# Working on a minibinder against a DUF302 domain protein

The target, a DUF302 domain-containing protein from Bacillaceae, posed a problem of mixed chemistry. Its site ran from an acidic loop along a helix where charged side chains stood among small, nonpolar ones. Charged groups pay a price for leaving water and need partners in return, while nonpolar patches call for a close fit.

Target sequence: MYHYTKSTTKSEQEVIESLEKAIKENEFGLLWKFEIHKKLEEKGLPYNQNITVFEVCNPKAASNVLEIDPMVSYFLPCKIVVIADDNEVKVGFVKPSVLIGLTENDKMDELVATIEAKLVNTIDQAIK

Starting binder, a 91-residue minibinder: SRERRRARLFRVLDRLLDRGEREPSSLDEVMNTIFYSMEDFLEDASPREREEVVRELERLMREMGRRGPNLDRYFRENAEEIRRRLRELLQ

A model of the two together, with the target as the first chain:
Amino acid sequence: MYHYTKSTTKSEQEVIESLEKAIKENEFGLLWKFEIHKKLEEKGLPYNQNITVFEVCNPKAASNVLEIDPMVSYFLPCKIVVIADDNEVKVGFVKPSVLIGLTENDKMDELVATIEAKLVNTIDQAIK
Amino acid sequence: SRERRRARLFRVLDRLLDRGEREPSSLDEVMNTIFYSMEDFLEDASPREREEVVRELERLMREMGRRGPNLDRYFRENAEEIRRRLRELLQ
């Protein structure tokens, strides 16, 4: 499966606050946060769920993978997505191991596995 | 192919264990990464493949533990937790 996703009954606000803390605790920097549903509303295209995207980066890991292959920049930065409606909140990401598996270059596999495990920990901590 | 993905997985697991031997303070992170990577690969595995792949991991850990004093110490000190996580992979 191409994504790691967990659901919770915690509120969207609680999840976002916990997620921002977990991002820092797992050695990621938050580069950008944006709300897809608000952008759609600005364009007159209403949407009935909240979708918040957190673009996160481990700078040392990013530097290392870009030294190996700059084409990896198509996959950066990692995104953590919060999808919320009245019933539940989902938090997840597309697996970097799936993305790098599209290439024949396995030189960054160990680093990618390490980062992906940290992303899993980040999600799990956010929904505790 | 799945055979290629399995071979690629085990090259990653080998590199992770080698890093854990060189940097023993990283061993908790290394082992968590190994077990996550196994769980991820095994998500779609048949019961037979699951047993084969877990046995292959056990073999790799034993081989690396024989050559690596930091890995040997870690495996002995954490034997019960490691056995528990290996059993979970078989489910």

The binder's first helix faced the target's Asp106, Asp109 and Glu110. Its second helix lay across the target's Ala113, Thr114, Glu116, Ala117 and Val120, with acidic residues reaching the target's Lys95 and Lys118. Each mutant was built from the current lead, the best design so far, and compared with it. All structures and binding effects came from computer models, and none was measured.

## 1. Arginine 15 to tyrosine and arginine 19 to histidine

This form of the binder was predicted to grip the target far less tightly. In the first helix, Arg15 had hydrogen-bonded to the backbone of the target's Asp106 and rested against Glu110, while Arg19 formed a salt bridge with that same glutamate. The mutant had no reliable modelled position on the target. Removing positive charge opposite an acidic patch was a plausible cause, though neither swap could be blamed individually.

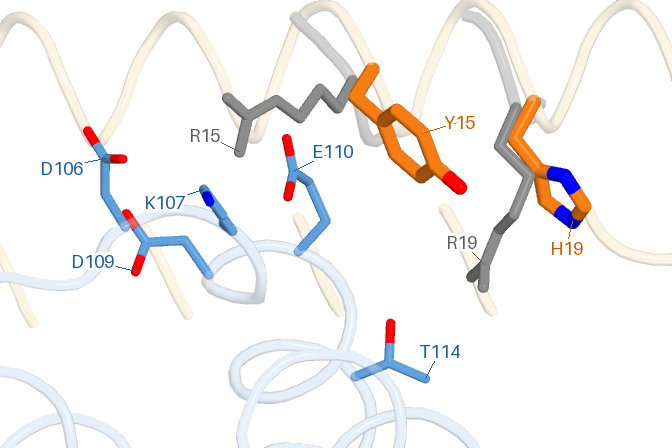
Arginine 15 to tyrosine and arginine 19 to histidine near the target's Asp106, Asp109 and Glu110, with old side chains in gray, new ones in orange and target residues in blue. Each close-up shows one of several predicted models, with close polar atoms joined by dashes; the discussion ignores those that don't recur across predictions.

## 2. Arginine 15 to asparagine and aspartate 40 to glutamate

These swaps were computed to be unfavorable for binding. The short, neutral Asn15 only grazed the target's Glu110 and lost the hydrogen bond to Asp106. In the second helix, Glu40 behaved like the aspartate before it, pairing with the target's Lys95 while lying near the like-charged Glu116. The contacts suggested position 15 as the source of the loss, but the swaps were not tested separately.

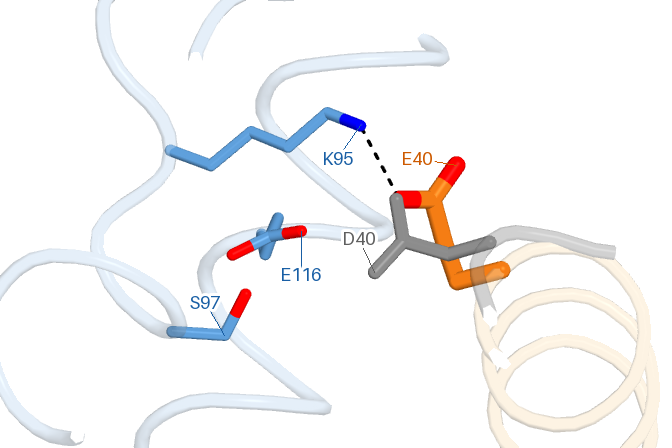
Aspartate 40 to glutamate beside the target's Lys95, Ser97 and Glu116.

## 3. Arginine 11 to lysine and glutamate 43 to asparagine

Checked in silico, this pair looked like a wash. Lys11 preserved the first helix's salt bridge to the target's Asp106, while Asn43, late in the second helix, gave up the one to Lys95. That second bridge may have been dispensable, perhaps because the binder's Asp40 already paired with the same lysine. The starting design remained the current lead.

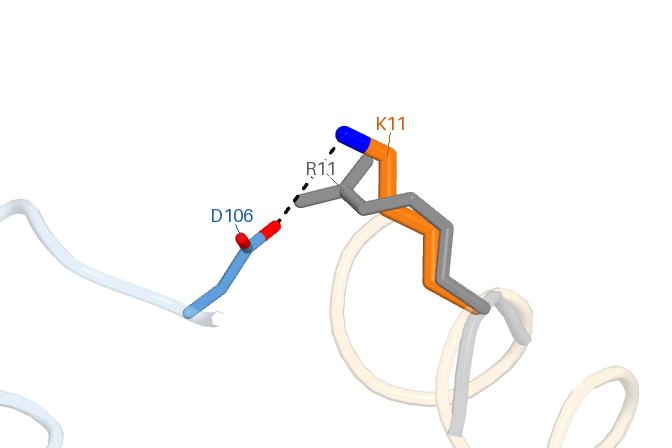
Arginine 11 to lysine beside the target's Asp106.

## 4. Arginine 19 to tyrosine and aspartate 44 to glycine

With these swaps, the complex was predicted to form less readily. Tyrosine could not replace the charge that the binder's Arg19 had offered the target's Glu110. Asp44, in a binder loop, had only brushed the target's Met1, but glycine there might have loosened the backbone. The mutant's placement was too uncertain to distinguish these explanations.

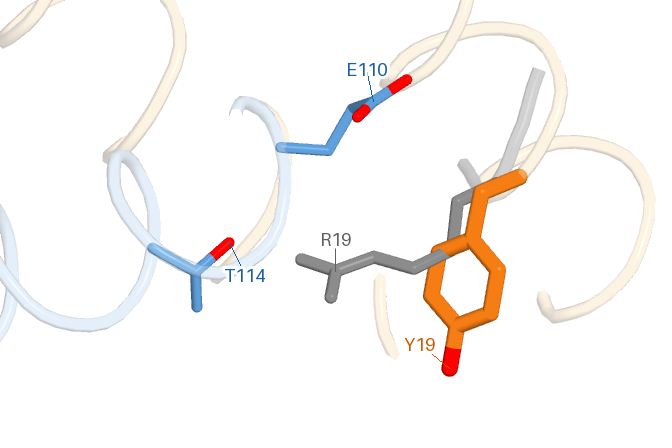
Arginine 19 to tyrosine near the target's Glu110 and Thr114.

## 5. Asparagine 32 to aspartate

The Asp32 form was predicted to hold the target about as tightly. Asn32, in the second helix, had just skimmed the target's Ala117 and Asn121, and aspartate made no lasting contact. This position at the rim seemed indifferent to the added charge, and the swap was not kept.

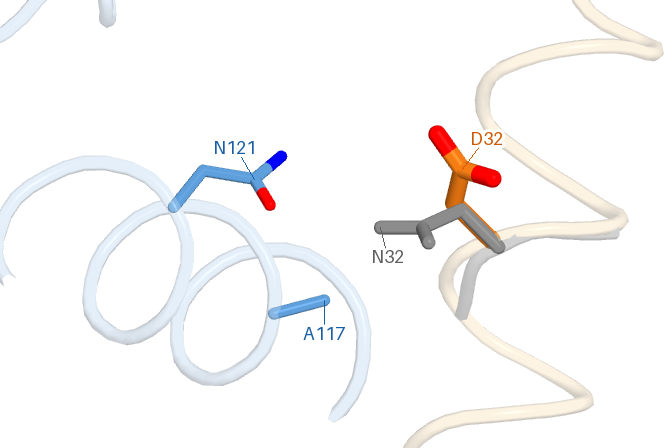
Asparagine 32 to aspartate near the target's Ala117 and Asn121.

## 6. Tyrosine 36 to tryptophan

The modelled effect on binding was favorable. From the middle of the second helix, Tyr36 had lain against the target's Glu116, Ala117 and Val120 and hydrogen-bonded to Glu116. Tryptophan kept all of this and also reached the target's Tyr4 and Lys95. Its larger ring system probably covered more nonpolar surface while still offering a hydrogen bond donor. This mutant became the current lead.

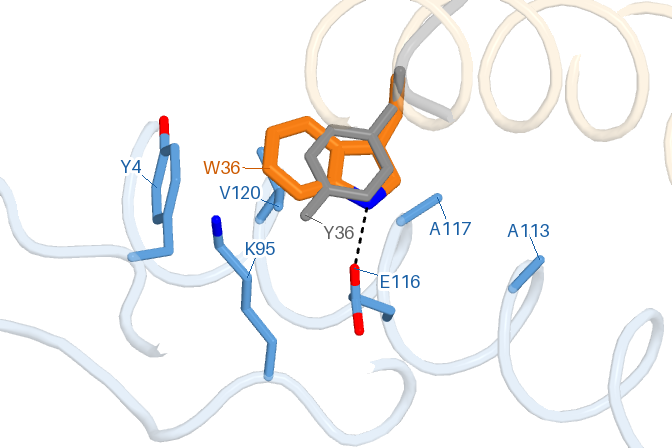
Tyrosine 36 to tryptophan among the target's Tyr4, Lys95, Glu116, Ala117 and Val120.

## 7. Arginine 8 to tyrosine

In silico, this swap looked like a major downgrade. Arg8, early in the first helix, had formed a salt bridge with the target's Asp109, leaned on Asp106 and Asp109, and hydrogen-bonded to the backbone of Asn105. With tyrosine, no dependable binding arrangement emerged. A rigid, neutral ring was probably a poor substitute for a flexible cation in these acidic surroundings.

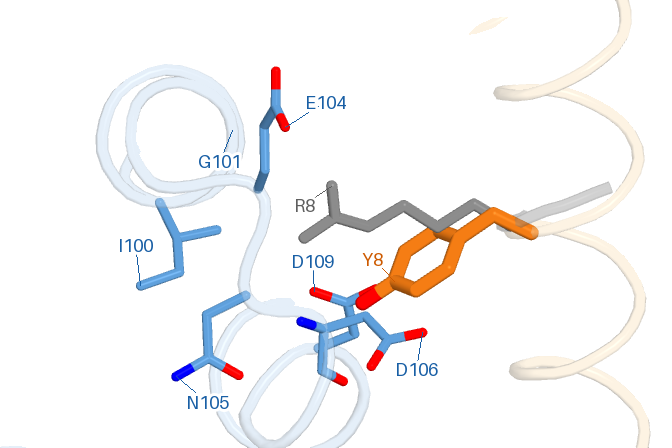
Arginine 8 to tyrosine, laid onto the earlier design's pose, near the target's Asn105, Asp106 and Asp109.

## 8. Threonine 33 to glutamine and tryptophan 36 to glutamine

After these swaps, the complex was expected to form far less readily. The binder's Thr33 had sat against the target's Ala113 and Ala117, and Trp36 had covered the neighboring patch out to Tyr4. The mutant could not be placed with confidence. Flexible, polar glutamines probably suited this largely nonpolar surface badly, although their separate effects were unknown.

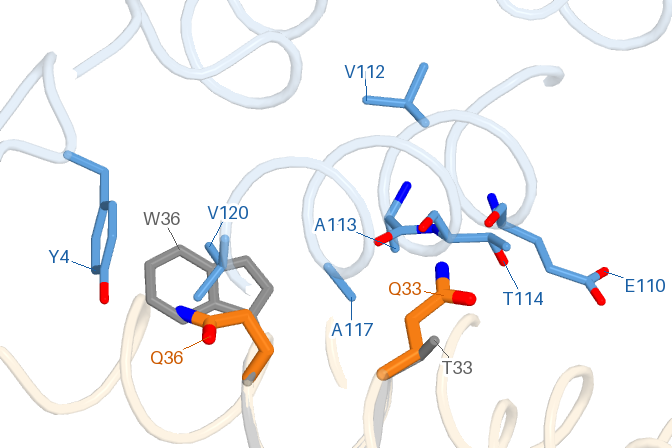
Threonine 33 and tryptophan 36 to glutamine, laid onto the earlier design's pose, near the target's Tyr4, Ala113, Ala117 and Val120.

## 9. Valine 12 to arginine and glutamate 43 to proline

This mutant's predicted grip was much weaker. Val12, in the first helix, had touched the target's Asp109, and arginine extended that contact to Ala113 without forming a salt bridge. Pro43 lost the bridge to the target's Lys95. Elsewhere, the binder's Arg8 gained a hydrogen bond to the backbone of the target's Ile100, and Trp36 slipped off Lys95. Since the third mutant had tolerated losing the Glu43 bridge, likelier causes were crowding by arginine or distortion of the helix by proline.

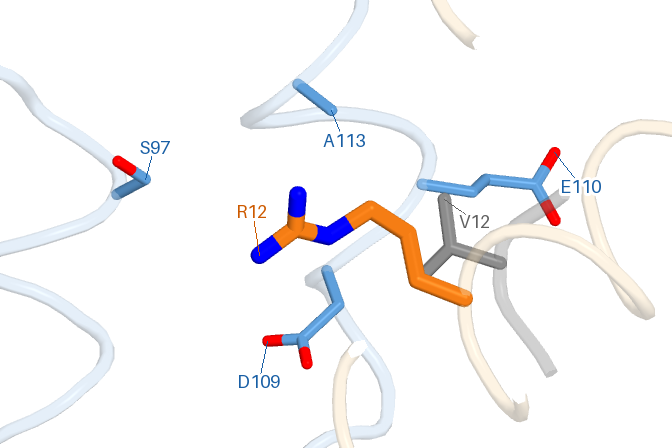
Valine 12 to arginine near the target's Asp109, Glu110 and Ala113.

## 10. Arginine 8 to lysine and threonine 33 to alanine

Together, these swaps were computed to favor binding. Lys8 kept the salt bridge to the target's Asp109 but dropped arginine's other contacts. Ala33 sat against the target's Ala113 and Thr114, where threonine had touched Ala113 and Ala117, and the binder's Glu29 settled against the target's Lys118. Meanwhile, the binder's Arg11 and Arg19 lost their salt bridges, and Arg19 lost a hydrogen bond to Thr114.

A simple inventory of contacts would not have anticipated the gain. Alanine, small and helix-friendly, may have allowed a snugger fit, but neither swap was isolated. Both entered the current lead.

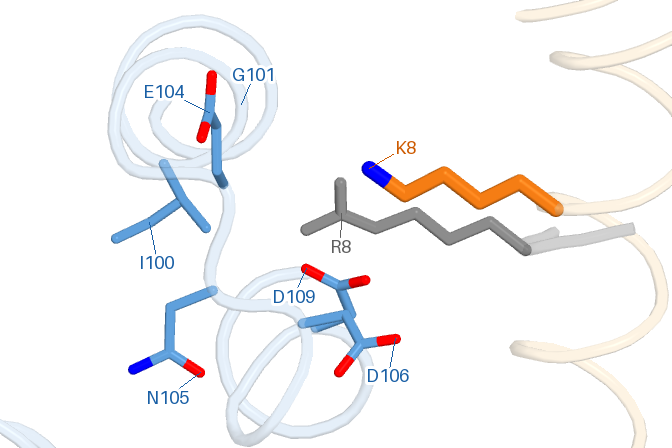
Arginine 8 to lysine near the target's Asn105, Asp106 and Asp109.

## 11. Serine 37 to aspartate and aspartate 40 to alanine

Modelling marked this pair as a steep downgrade. The binder's Ser37 had lightly touched the target's Ala113, and Asp40 had paired with Lys95. No trustworthy complex was obtained. The swaps moved a negative charge along the second helix, away from its lysine partner and toward a nonpolar spot near the target's Glu116, and either half of that move could have been costly.

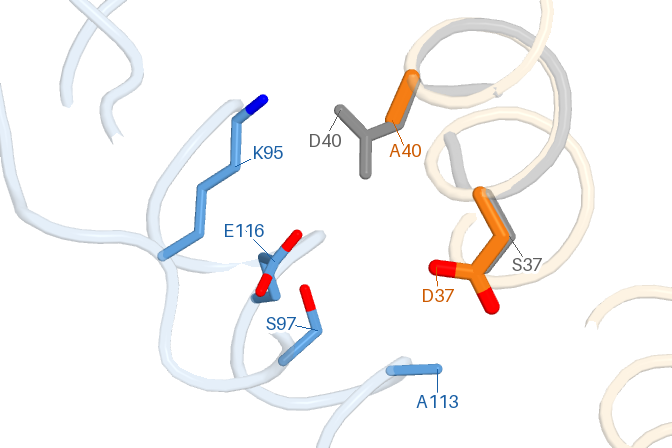
Serine 37 to aspartate and aspartate 40 to alanine, laid onto the earlier design's pose, near the target's Lys95, Ala113 and Glu116.

## 12. Leucine 16 to valine

With valine here, the complex was predicted to assemble much less readily. Leu16, in the first helix, had rested on the target's Glu110, whereas the mutant found no convincing position on the target. Valine is shorter and branches next to the backbone, which helices tolerate less well. Its shape may have spoiled the contact or the binder's own packing.

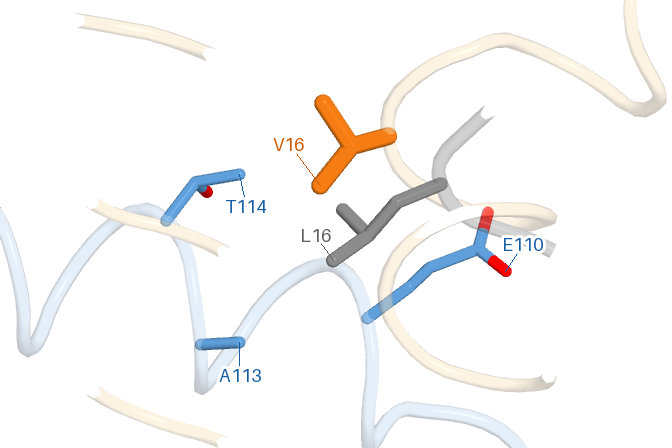
Leucine 16 to valine, laid onto the earlier design's pose, near the target's Glu110, Ala113 and Thr114.

## 13. Glutamate 23 to aspartate and methionine 64 to alanine

This form was predicted to grip the target more tightly. Neither position 23, in a binder loop, nor position 64, in the third helix, touched the target steadily before or after. The contacts therefore did not explain the gain, though an indirect effect on the binder's shape was possible. Both swaps were carried into the current lead.

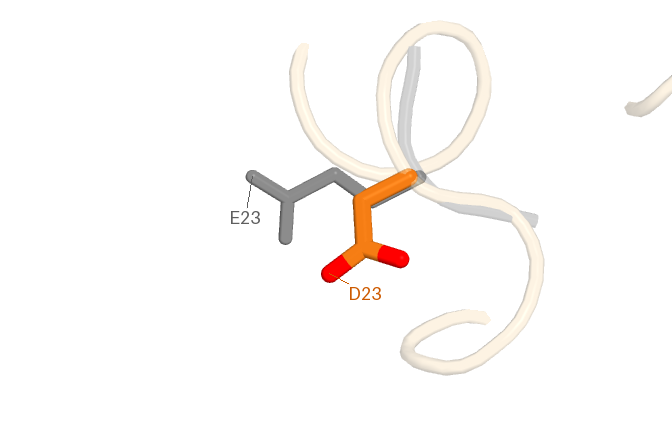
Glutamate 23 to aspartate, with no target residue close enough to be drawn.

## 14. Leucine 16 to isoleucine and alanine 33 to valine

The computed effect of these swaps was strongly unfavorable. Ile16 still touched the target's Glu110, and Val33 added Ala117 to alanine's contacts. The binder's Arg19 regained its links to Glu110 and Thr114, but Arg15 lost its hydrogen bond to Asp106, and Glu29 no longer lay against Thr114 and Lys118. Both new side chains branch next to the backbone and may have shifted the helices. That reading agreed with the earlier valine at position 16, without showing which swap mattered here.

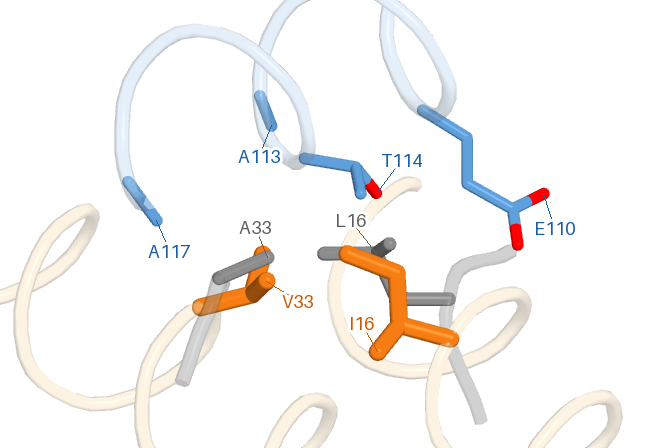
Leucine 16 to isoleucine and alanine 33 to valine near the target's Glu110, Ala113, Thr114 and Ala117.

## 15. Tryptophan 36 to tyrosine and valine 53 to alanine

Checked in silico, this mutant looked like a large downgrade. Tyr36 kept the hydrogen bond to the target's Glu116 but no longer reached Tyr4 or Lys95. The binder's Ala33 also lost touch with Ala113, Asp40 stopped resting on Lys95, and Glu29 came near the target's like-charged Glu27. The result fitted the earlier preference for tryptophan, although the third-helix swap, which made no steady target contact, might also have weakened the fold.

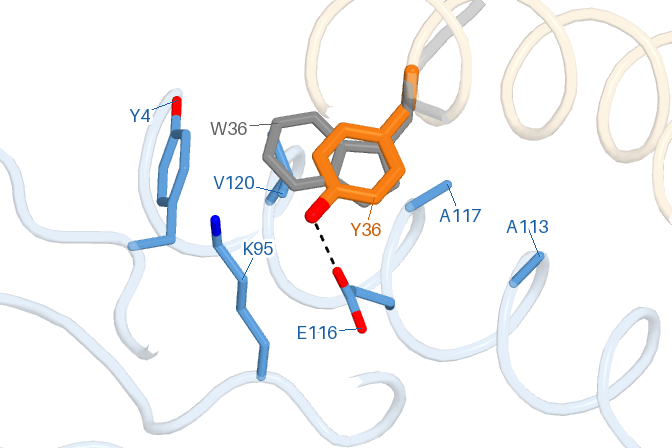
Tryptophan 36 to tyrosine among the target's Tyr4, Lys95, Glu116, Ala117 and Val120.

## 16. Serine 37 to tyrosine and glutamate 43 to lysine

Upon these swaps, the complex was predicted to form far less readily. The binder's Ser37 had only grazed the target's Ala113, and Glu43 by then merely brushed Met1 and Lys95. The mutant's position remained unresolved. Tyrosine may have been too bulky for the gap, or the new lysine may have repelled Lys95.

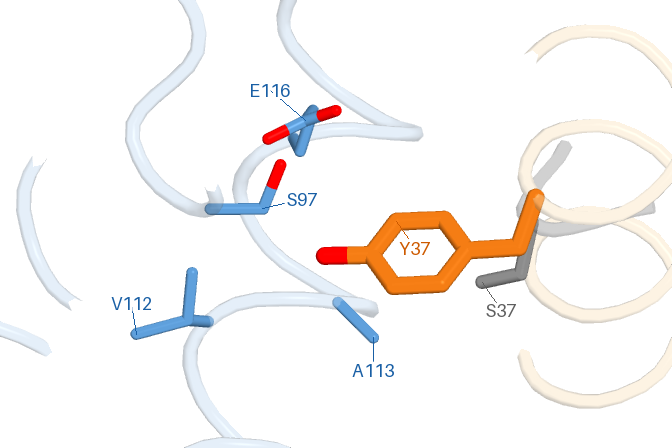
Serine 37 to tyrosine near the target's Ser97, Val112, Ala113 and Glu116.

## What this target wants from a binder

The best design was the thirteenth mutant, which carried Lys8, Asp23, Ala33, Trp36 and Ala64. Its interface was modelled with confidence, and it was predicted to bind far better than the starting design.

Final sequence: SRERRRAKLFRVLDRLLDRGERDPSSLDEVMNAIFWSMEDFLEDASPREREEVVRELERLMREAGRRGPNLDRYFRENAEEIRRRLRELLQ

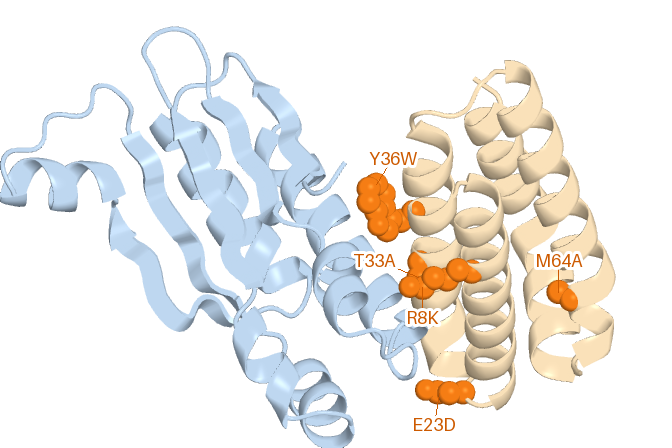
The final complex, with the target in pale blue, the binder in pale orange and side chains that differ from the start as orange spheres.

On the first helix, the predictions favored flexible positive side chains facing the target's acids: Lys8 paired with Asp109, and Arg15 bridging Asp109 and Glu110 while hydrogen-bonding to the backbone of Asp106. The binder's Val12 and Leu16 supplied nonpolar packing against the same stretch.

On the second helix, they favored a large aromatic with a hydrogen bond donor at position 36, where tryptophan spanned the target's Tyr4, Lys95, Glu116, Ala117 and Val120. This was the only gain traced to a single swap. The best design also placed a small residue, Ala33, against the target's Ala113 and Thr114, and acidic Glu29 and Asp40 opposite its Lys118 and Lys95.

The predictions argued most directly against tyrosine at binder position 8 and valine at 16. Paired swaps also cautioned against removing the charge at 15 or 40, enlarging 12, 33 or 37, and placing proline in the second helix. Contacts with the target's charged rim appeared negotiable in places, provided the design kept well-fitting side chains at the center.